User: How can an antibody grip a largely helical surface where leucines, alanines and a tryptophan lie beside charged glutamates? Covering nonpolar groups is favorable, but taking water from a carboxylate is costly unless a polar partner replaces it. The target is an acylphosphatase from Desulfovibrionaceae, and the binder is an antibody Fv.

Target sequence: MLSYTCVVEGKVTGGNFQSWVQSTAQLLGLKGWVRNVADRKAEILLQGDAAKFTAFREHLLAEAPIVDRGEITCNTIEYDKVFDVFEIRG

Starting design: VH: QVQLVQSGAEVKKPGASVKVSCKASGYINILDHLHWVRQAPGQGLEWMGYINLNYGRTKYNEKFKGKATMTSDTSASTAYMELSSLRSDDTAVYYCARLDELILLPLYWGQGTTVTVSS VL: DIVMTQSPSTLSASVGDRVTITCKASQSVDNYLAWYQQKPGKAPKLLISDASTLQSGVPSRFSGSGSGTEFTLTISSLQPDDFATYFCQQRRLFTITFGQGTKLEIK

A model of the two together, with the target as the first chain:
């Protein structure tokens, strides 16, 4: 099982970004978490197979509710902890 | 089971407008796209764009910007495509097709709507 | 923009033949290439996704291969139901380009 991170730049506060990410991850069967680290920066951790991650990334890039979107960067990572849900972290 | 039912055939004169509908059955999820594809008589498939049924967000093939306008009525699970300033070379079958959110491709297709523009 | 070019444009073949249709992209599309079948008066039907993944309910005589810029669809033993037009299709962030099509005719 692989783990992925995505860093999202753009206005991620004041709307439904985190709930959109959680709902999308849940729909695609991905686990992990999302957190807003600043007004214009969020971090997403995802766990699942490559096809599910690819689908998530395509939908994120095309339709995530981000005002004034900046760069979105995702990477494959090694991660020891395994998550069983997708949660929102502050 | 996903089904797409399109509105009936239309015959129009050059310069007129037409509005084609595409009603989706079943659940609409937050990732649902409805793609529009046209096929002129004896010709290949031409992608026109998509609309996200839940949010109304659109992406157009540049060729059809200004010609086509895609809208949705989420409460009716229906997408619409309006074609303006019709010309005879707009005569085609117009398909709607629903995205599979994991395969990332239009998987479920409507029956097609024939639009004939007679000069 | 990416241009998808199929060859041949028309292919005549007999039941039982092995047939191959080629699709070339003007630039790399990685493995994001699909094949569709269309019969007269019908909507297209997805056969193969991601260059080689056979869709549920599609007979195993269909196969796809390739990556980057060159792809093939192969029918190992042609059946009467297979006479149709075939389209390749690439995708990028849900934008789509179809090849011009290959008409497979009885021979």
């Amino acid at each position: 099982m692989l783990s992925y991170t995505c860093v999202v730049e753009g206005k991620v506060t004041g709307g439904n970004f985190q709930s959109w990410v959680q709902s999308t991850a849940q729909l695609l069967g991905l686990k992990g978490w999302v957190r807003n680290v600043a007004d214009r920066k969020a971090e997403i951790l995802l766990q699942g197979d490559a096809a599910k991650f690819t689908a998530f990334r395509e939908h994120l890039l095309a339709e995530a509710p981000i005002v004034d979107r900046g760069e979105i960067t995702c990477n494959t990572i090694e991660y020891d902890k395994v998550f069983d849900v997708f949660e929102i972290r502050g | 089971q996903v089904q797409l039912v399109q509105s009936g055939a239309e015959v129009k004169k050059p310069g007129a407008s037409v509005k084609v509908s595409c009603k989706a059955s079943g659940y609409i999820n937050i990732l649902d796209h409805l793609h529009w594809v046209r096929q002129a008589p004896g010709q290949g498939l031409e992608w026109m764009g998509y609309i996200n049924l839940n949010y109304g967000r659109t992406k157009y093939n540049e060729k059809f910007k200004g010609k086509a306008t895609m809208t949705s009525d989420t409460s009716a699970s229906t997408a619409y495509m309006e074609l303006s300033s019709l010309r005879s070379d707009d005569t085609a079958v117009y398909y709607c097709a629903r995205l599979d959110e994991l395969i990332l491709l239009p998987l479920y297709w409507g029956q097609g709507t024939t639009v004939t523009v007679s000069s | 923009d990416i241009v998808m070019t199929q060859s041949p444009s028309t292919l005549s073949a007999s039941v039982g033949d092995r047939v191959t249709i080629t699709c070339k992209a003007s630039q790399s599309v990685d493995n994001y290439l699909a094949w569709y079948q269309q019969k007269p008066g019908k909507a297209p039907k997805l056969l193969i996704s991601d260059a080689s993944t056979l869709q549920s309910g599609v007979p195993s005589r269909f196969s796809g291969s390739g990556s980057g810029t060159e792809f093939t669809l192969t029918i190992s033993s042609l059946q009467p139901d297979d006479f149709a037009t075939y389209f390749c299709q690439q995708r990028r962030l849900f934008t789509i380009t179809f090849g011009q099509g290959t008409k497979l005719e009885i021979k």

Advisor: Every structure and every effect on binding discussed here is computed, not measured. Numbering runs sequentially along each chain. Binder residues carry VH or VL, and the rest are the target's. Each step is compared with the working design, the best so far.

User: What does VH Glu101Arg + VL Phe94Ser do?

Advisor: Predicted affinity is far lower. In the starting design, VH Glu101 in CDR-H3 rests against Leu28 and hydrogen-bonds to His59 through its backbone, while VL Phe94 in CDR-L3 covers Glu58, His59 and Ala62. The variant cannot be placed reliably, so either the charge reversal or the lost ring could be responsible.

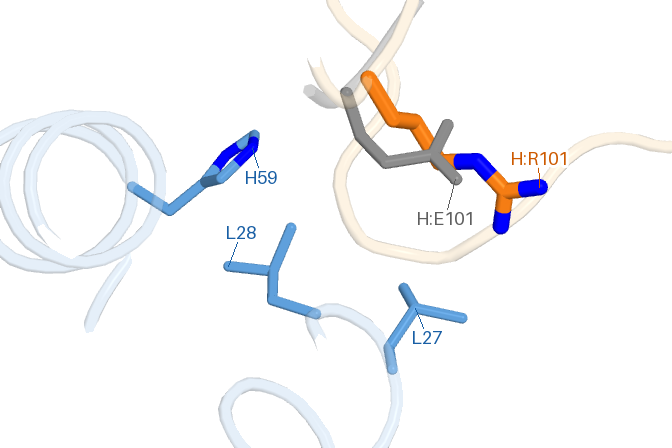
VH Glu101Arg near Leu27, Leu28 and His59, with the old side chain gray, the new one orange and target residues blue. In every panel, a dashed line is a polar contact in that particular model; the text follows the consensus of the predictions, so the two can differ.

User: And VH His33Arg + VH Asn52Arg?

Advisor: This pair underperforms badly in silico. VH His33 in CDR-H1 and VH Asn52 in CDR-H2 both hydrogen-bond to Glu63. Arginines would complement its charge, but no dependable complex emerges; two long cations may crowd and repel each other.

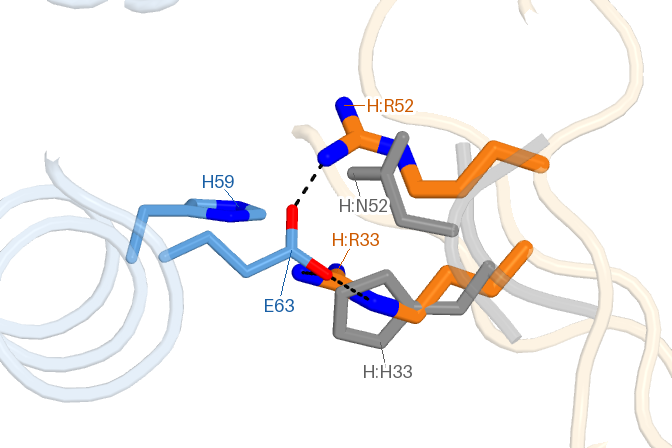
VH His33Arg + VH Asn52Arg beside target His59 and Glu63.

User: How does VH Leu31Tyr + VL Phe94Met fare?

Advisor: It is a much poorer predicted binder. VH Leu31 in CDR-H1 nestles among Thr24, Leu27, Leu28 and His59. Tyrosine may be too bulky there, although VL Phe94 also loses its ring and the new contacts are uncertain.

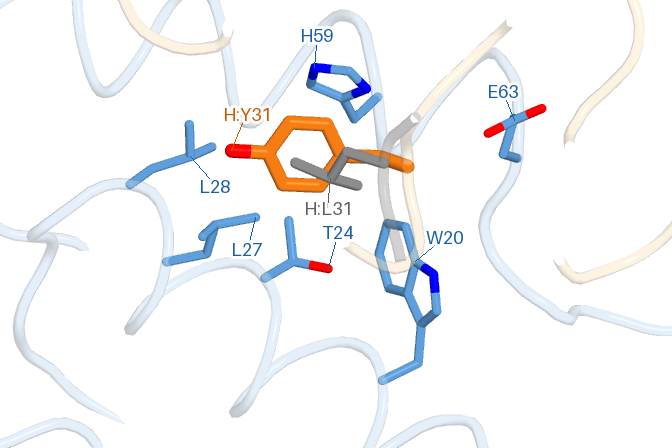
VH Leu31Tyr laid onto the working design's pose, among target Thr24, Leu27, Leu28 and His59.

User: What about VH Glu101Ser + VL Leu93Asn?

Advisor: It is far inferior by the score, with no trustworthy binding arrangement. The original side chains lean on target leucines, VH Glu101 on Leu28 and VL Leu93 on Leu61. Small polar replacements probably cover those nonpolar surfaces less well.

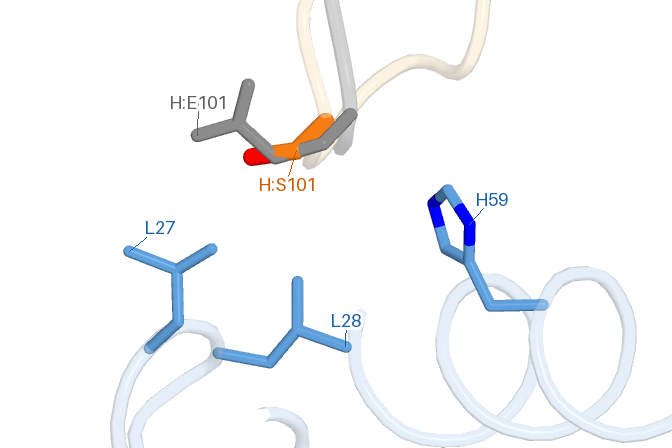
VH Glu101Ser with target Leu27, Leu28 and His59.

User: What comes of VH Leu31Met + VH Leu102Asp?

Advisor: Predicted affinity is much lower. VH Leu102 in CDR-H3 lies against Leu28 and Lys52. Aspartate might pair with the lysine but would put charge beside the leucine, and flexible methionine may fit the VH Leu31 niche less snugly. Without a reliable structure, both explanations are inferences.

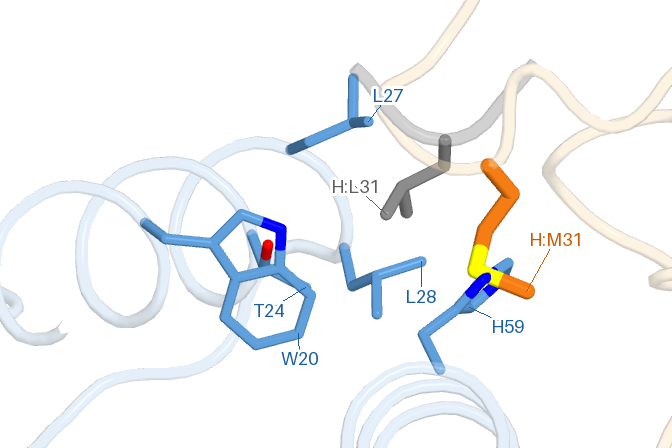
VH Leu31Met superimposed on the working design's pose, near target Thr24, Leu27, Leu28 and His59.

User: And VH Arg57Thr + VH Leu99Val?

Advisor: The variant underperforms heavily in silico, and its placement is unresolved. VH Arg57 in CDR-H2 hydrogen-bonds to the backbone of Ala62 and Glu63, whereas VH Leu99 only grazes His59. Threonine probably lacks the reach for those bonds, though this step does not separate the mutations.

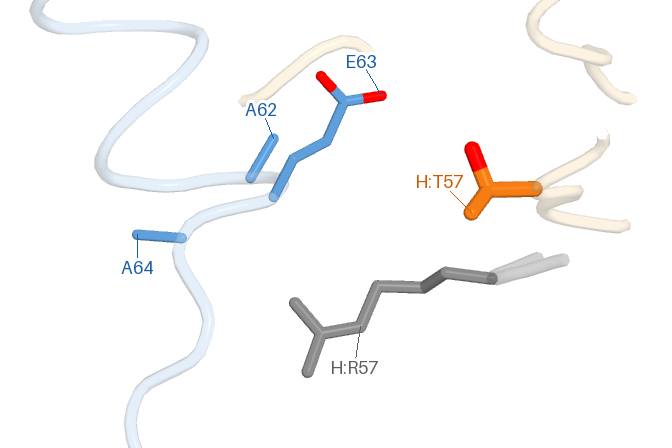
VH Arg57Thr beside target Ala62, Glu63 and Ala64.

User: How about VH Glu101Pro + VL Ile96Ser?

Advisor: Predicted affinity is about the same, so the starting design remains the working design. VH Pro101 gives up the Leu28 contact but keeps the backbone hydrogen bond to His59, suggesting that the glutamate side chain is dispensable. Neither residue at VL position 96 steadily touches the target.

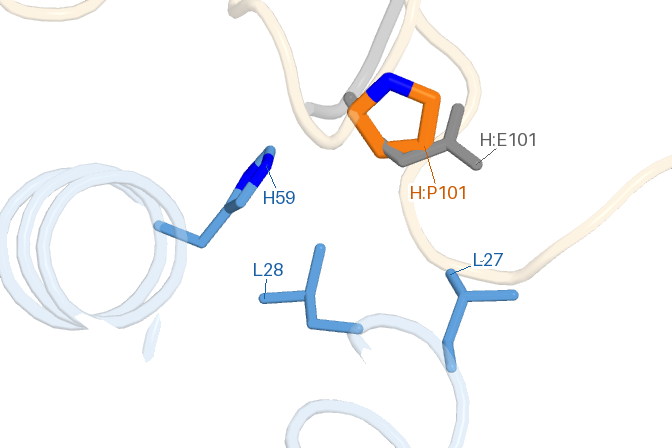
VH Glu101Pro near target Leu27, Leu28 and His59.

User: What happens with VH Ile30Pro + VH Pro106Leu?

Advisor: The result is a far poorer predicted binder with no settled orientation. VH Ile30 in CDR-H1 sits on Ser23 and Thr24, while VH Pro106 in CDR-H3 has no lasting target contact. Proline restricts the backbone, so adding one and removing another could reshape both loops.

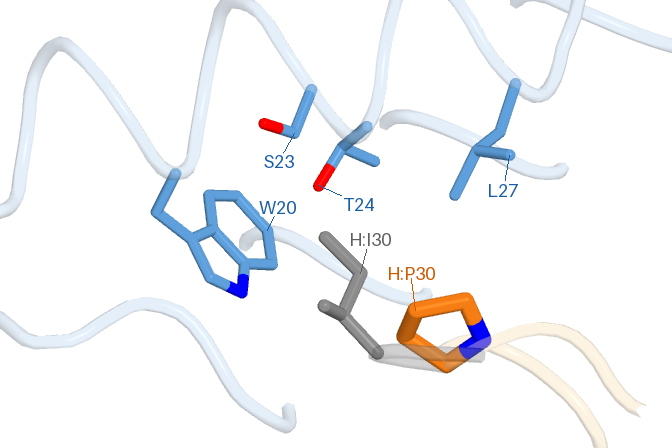
VH Ile30Pro with target Trp20, Ser23, Thr24 and Leu27.

User: And VH Leu31Ile + VH Tyr50Asn?

Advisor: By the score, it is greatly inferior. Isoleucine branches nearer the backbone than leucine and may fit differently against Leu27 and Leu28. VH Tyr50 in CDR-H2 only brushes Glu63, but its ring might support neighboring side chains. The modelled complex is too uncertain to distinguish these causes.

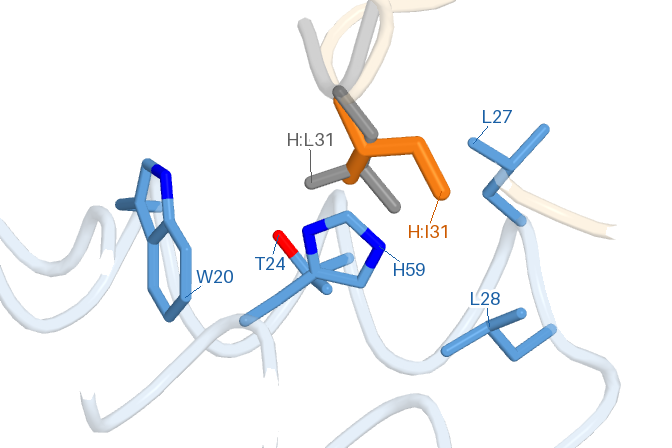
VH Leu31Ile among target Thr24, Leu27, Leu28 and His59.

User: What does VH His33Tyr + VL Tyr32Lys do?

Advisor: It outperforms the start by a wide margin in silico and becomes the working design. VH Tyr33 still lies against Glu63 but lacks the histidine's hydrogen bond. That glutamate changes partners, losing VH Asn52 while gaining a hydrogen bond from VH Tyr50 and a salt bridge with VH Arg57. In CDR-L1, VL Lys32 just reaches Glu58, where the tyrosine had no steady contact. VL Leu93 also picks up Ala62, and VH Leu104 leaves Ala55. Better pairing of the target's carboxylates is a plausible explanation, but neither mutation can take the credit alone.

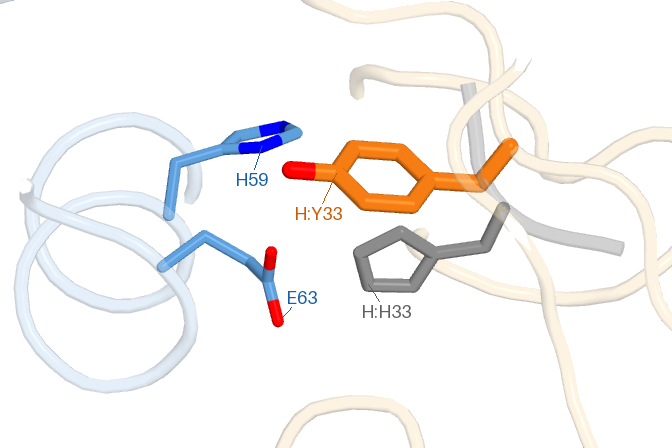
VH His33Tyr beside target His59 and Glu63.

User: How does VH Tyr55Arg + VL Phe94Leu compare?

Advisor: It is roughly level by the score and is not kept. In CDR-H2, VH Arg55 skims Asn16 and Trp20 just as the tyrosine does. VL Leu94 retains Ala62 and Glu63 but loses His59. A new hydrogen bond from VH Tyr33 to Glu63 and the return of VH Leu104 to Ala55 may compensate.

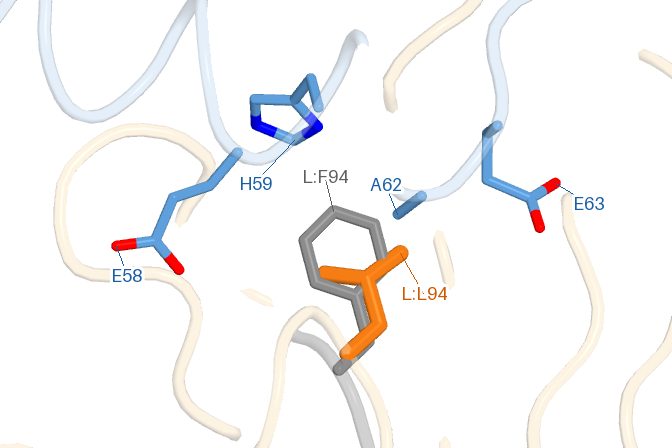
VL Phe94Leu with target Glu58, His59, Ala62 and Glu63.

User: What about VH Leu31Ile + VH Tyr50His?

Advisor: Predicted affinity is far lower, and no credible complex results. VH Tyr50 now hydrogen-bonds to Glu63 and presses against it, and the shorter histidine may not span that distance. Altered branching at VH position 31 is again a possible cause too.

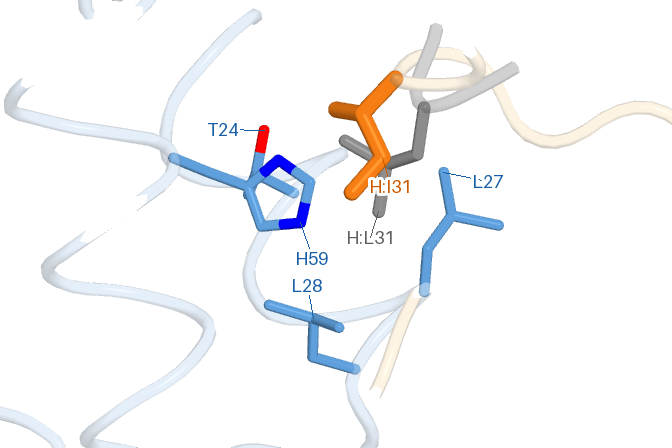
VH Leu31Ile overlaid on the working design's pose, with target Thr24, Leu27, Leu28 and His59.

User: And VH Tyr55Leu + VL Phe94Leu?

Advisor: The pair performs comparably in silico, leaving the working design unchanged. VH Leu55 loses the faint contacts with Asn16 and Trp20, which appear to matter little. VL Leu94 holds only Ala62, while VH Leu104 regains Ala55.

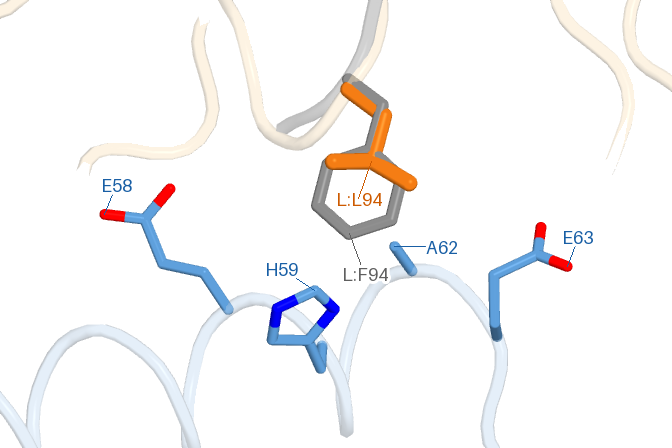
VL Phe94Leu near target Glu58, His59, Ala62 and Glu63.

User: What comes of VH Asn54Lys + VL Phe94Leu?

Advisor: This is a better predicted binder, and both mutations are carried forward. VL Leu94 again keeps Ala62 while releasing His59 and Glu63, and CDR-H3 gains contacts, VH Leu102 with Leu28 and VH Leu104 with Ala55. VH position 54 in CDR-H2 has no steady partner before or after. Lysine might offer longer-range attraction to the target's glutamates, but the contacts do not establish why this pairing helps.

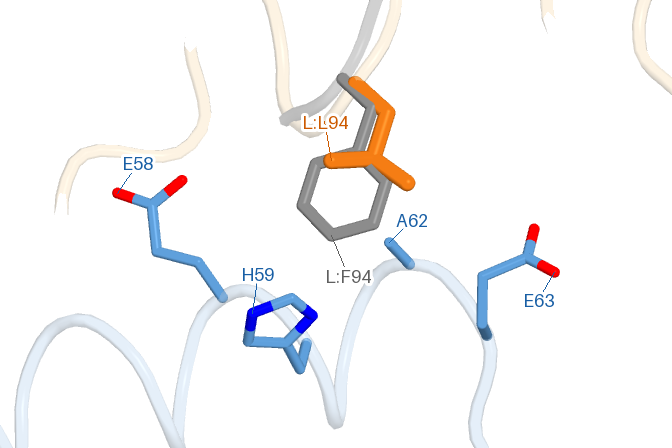
VL Phe94Leu beside target Glu58, His59, Ala62 and Glu63.

User: How about VH Leu31Ile + VH Leu99Phe?

Advisor: It underperforms severely in silico. VH Ile31 touches the same residues as the leucine, while VH Phe99 loses a marginal contact with His59. VH Tyr33 gains His59, and VL Leu93 loses Ala62. These modest shifts do not explain so large a drop.

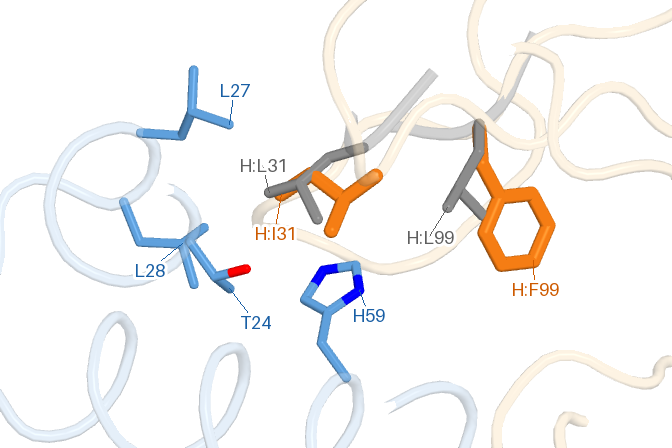
VH Leu31Ile + VH Leu99Phe with target Thr24, Leu27, Leu28 and His59.

User: What happens with VH Glu101Pro + VH Leu107Ala?

Advisor: Predicted affinity is higher, making this the working design. Proline again sheds Leu28 and preserves the backbone bond to His59, and VH position 107 has no steady target contact either way. The pair may favor the bound shape of CDR-H3. Since proline made no clear difference with another partner mutation in the starting design, the gain cannot be assigned to it alone.

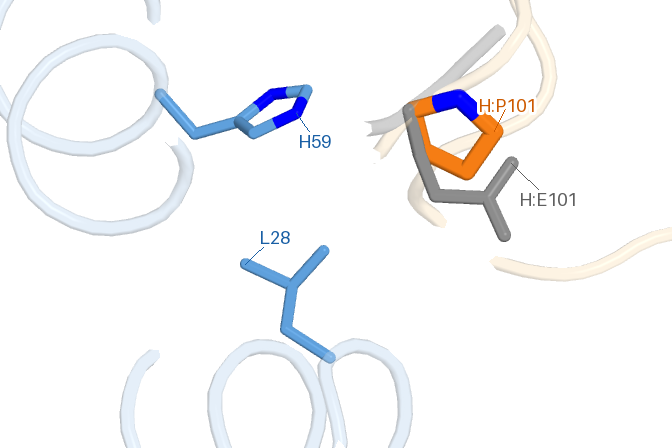
VH Glu101Pro beside target Leu28 and His59.

User: And VH Tyr50Leu + VH Leu102Thr?

Advisor: It is inferior by the score and is set aside. VH Thr102 maintains the leucine's contact with Lys52, but VH Leu50 has no hydroxyl and loses the hydrogen bond to Glu63. That loss seems the likelier cause, though it is not isolated.

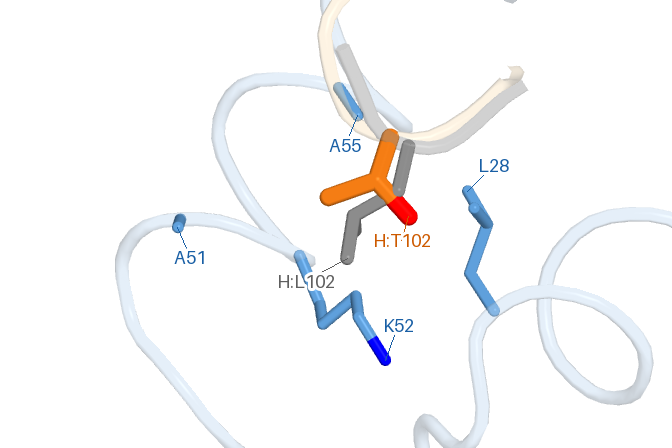
VH Leu102Thr among target Leu28, Ala51, Lys52 and Ala55.

User: What does VH Tyr33Leu + VL Ile96Ser do?

Advisor: It gives a poorer predicted binder. VH Leu33 scarcely reaches Glu63, and VL position 96 still has no steady contact. VL Lys32 loses the salt bridge it makes with Glu58 in the working design, and VL Leu93 loses Glu58 and Ala62. VH Asn52 recovers its bond to Glu63 and VH Ile30 gains Leu27, apparently without making up the difference.

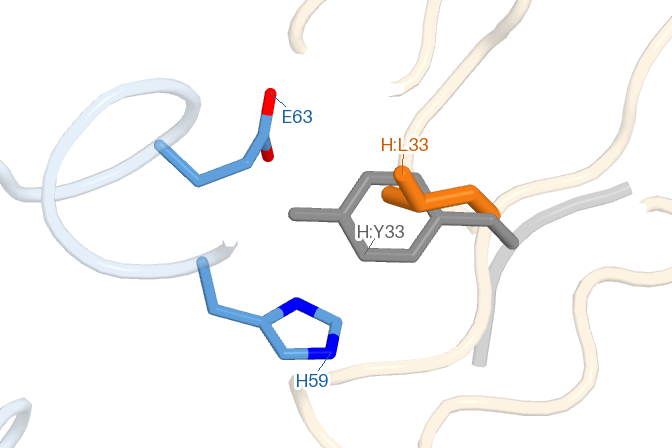
VH Tyr33Leu near target His59 and Glu63.

User: Which design is best overall?

Advisor: It carries VH His33Tyr + VH Asn54Lys + VH Glu101Pro + VH Leu107Ala + VL Tyr32Lys + VL Phe94Leu. Its predicted affinity is far higher than the start's, and its interface is modelled with confidence.

Final design: VH: QVQLVQSGAEVKKPGASVKVSCKASGYINILDYLHWVRQAPGQGLEWMGYINLKYGRTKYNEKFKGKATMTSDTSASTAYMELSSLRSDDTAVYYCARLDPLILLPAYWGQGTTVTVSS VL: DIVMTQSPSTLSASVGDRVTITCKASQSVDNKLAWYQQKPGKAPKLLISDASTLQSGVPSRFSGSGSGTEFTLTISSLQPDDFATYFCQQRRLLTITFGQGTKLEIK

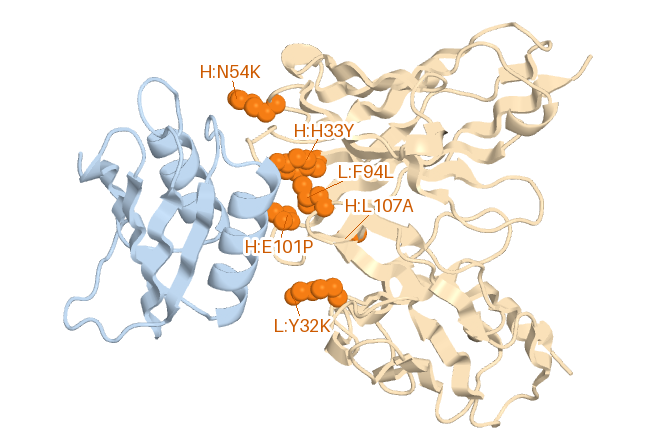
The whole final complex, with the target pale blue, the binder pale orange and side chains that differ from the start as orange spheres.

User: So what does this target want from a binder?

Advisor: The predictions favor nonpolar cover for the helices and polar partners for the glutamates. VH Ile30 covers Trp20, Ser23 and Thr24, and VH Leu31 fits among Thr24, Leu27, Leu28 and His59. Leucines at VH positions 102 and 104 and VL positions 93 and 94 line the stretch from Lys52 to Ala62, while VH Pro101 bonds to His59 through its backbone. Glu63 takes an aromatic ring from VH Tyr33, a hydrogen bond from VH Tyr50 and a positive charge from VH Arg57. Glu58 pairs with VL Lys32 and VL Arg91. VH position 55, at the edge, appears tolerant.

The predictions disfavor paired arginines at VH positions 33 and 52, shorter partners for Glu63, proline at VH position 30, and small polar residues in place of the nonpolar contacts. Every variant replacing VH Leu31 fares far worse, even with isoleucine. Because all the mutations come in pairs, these preferences are patterns across variants rather than isolated effects.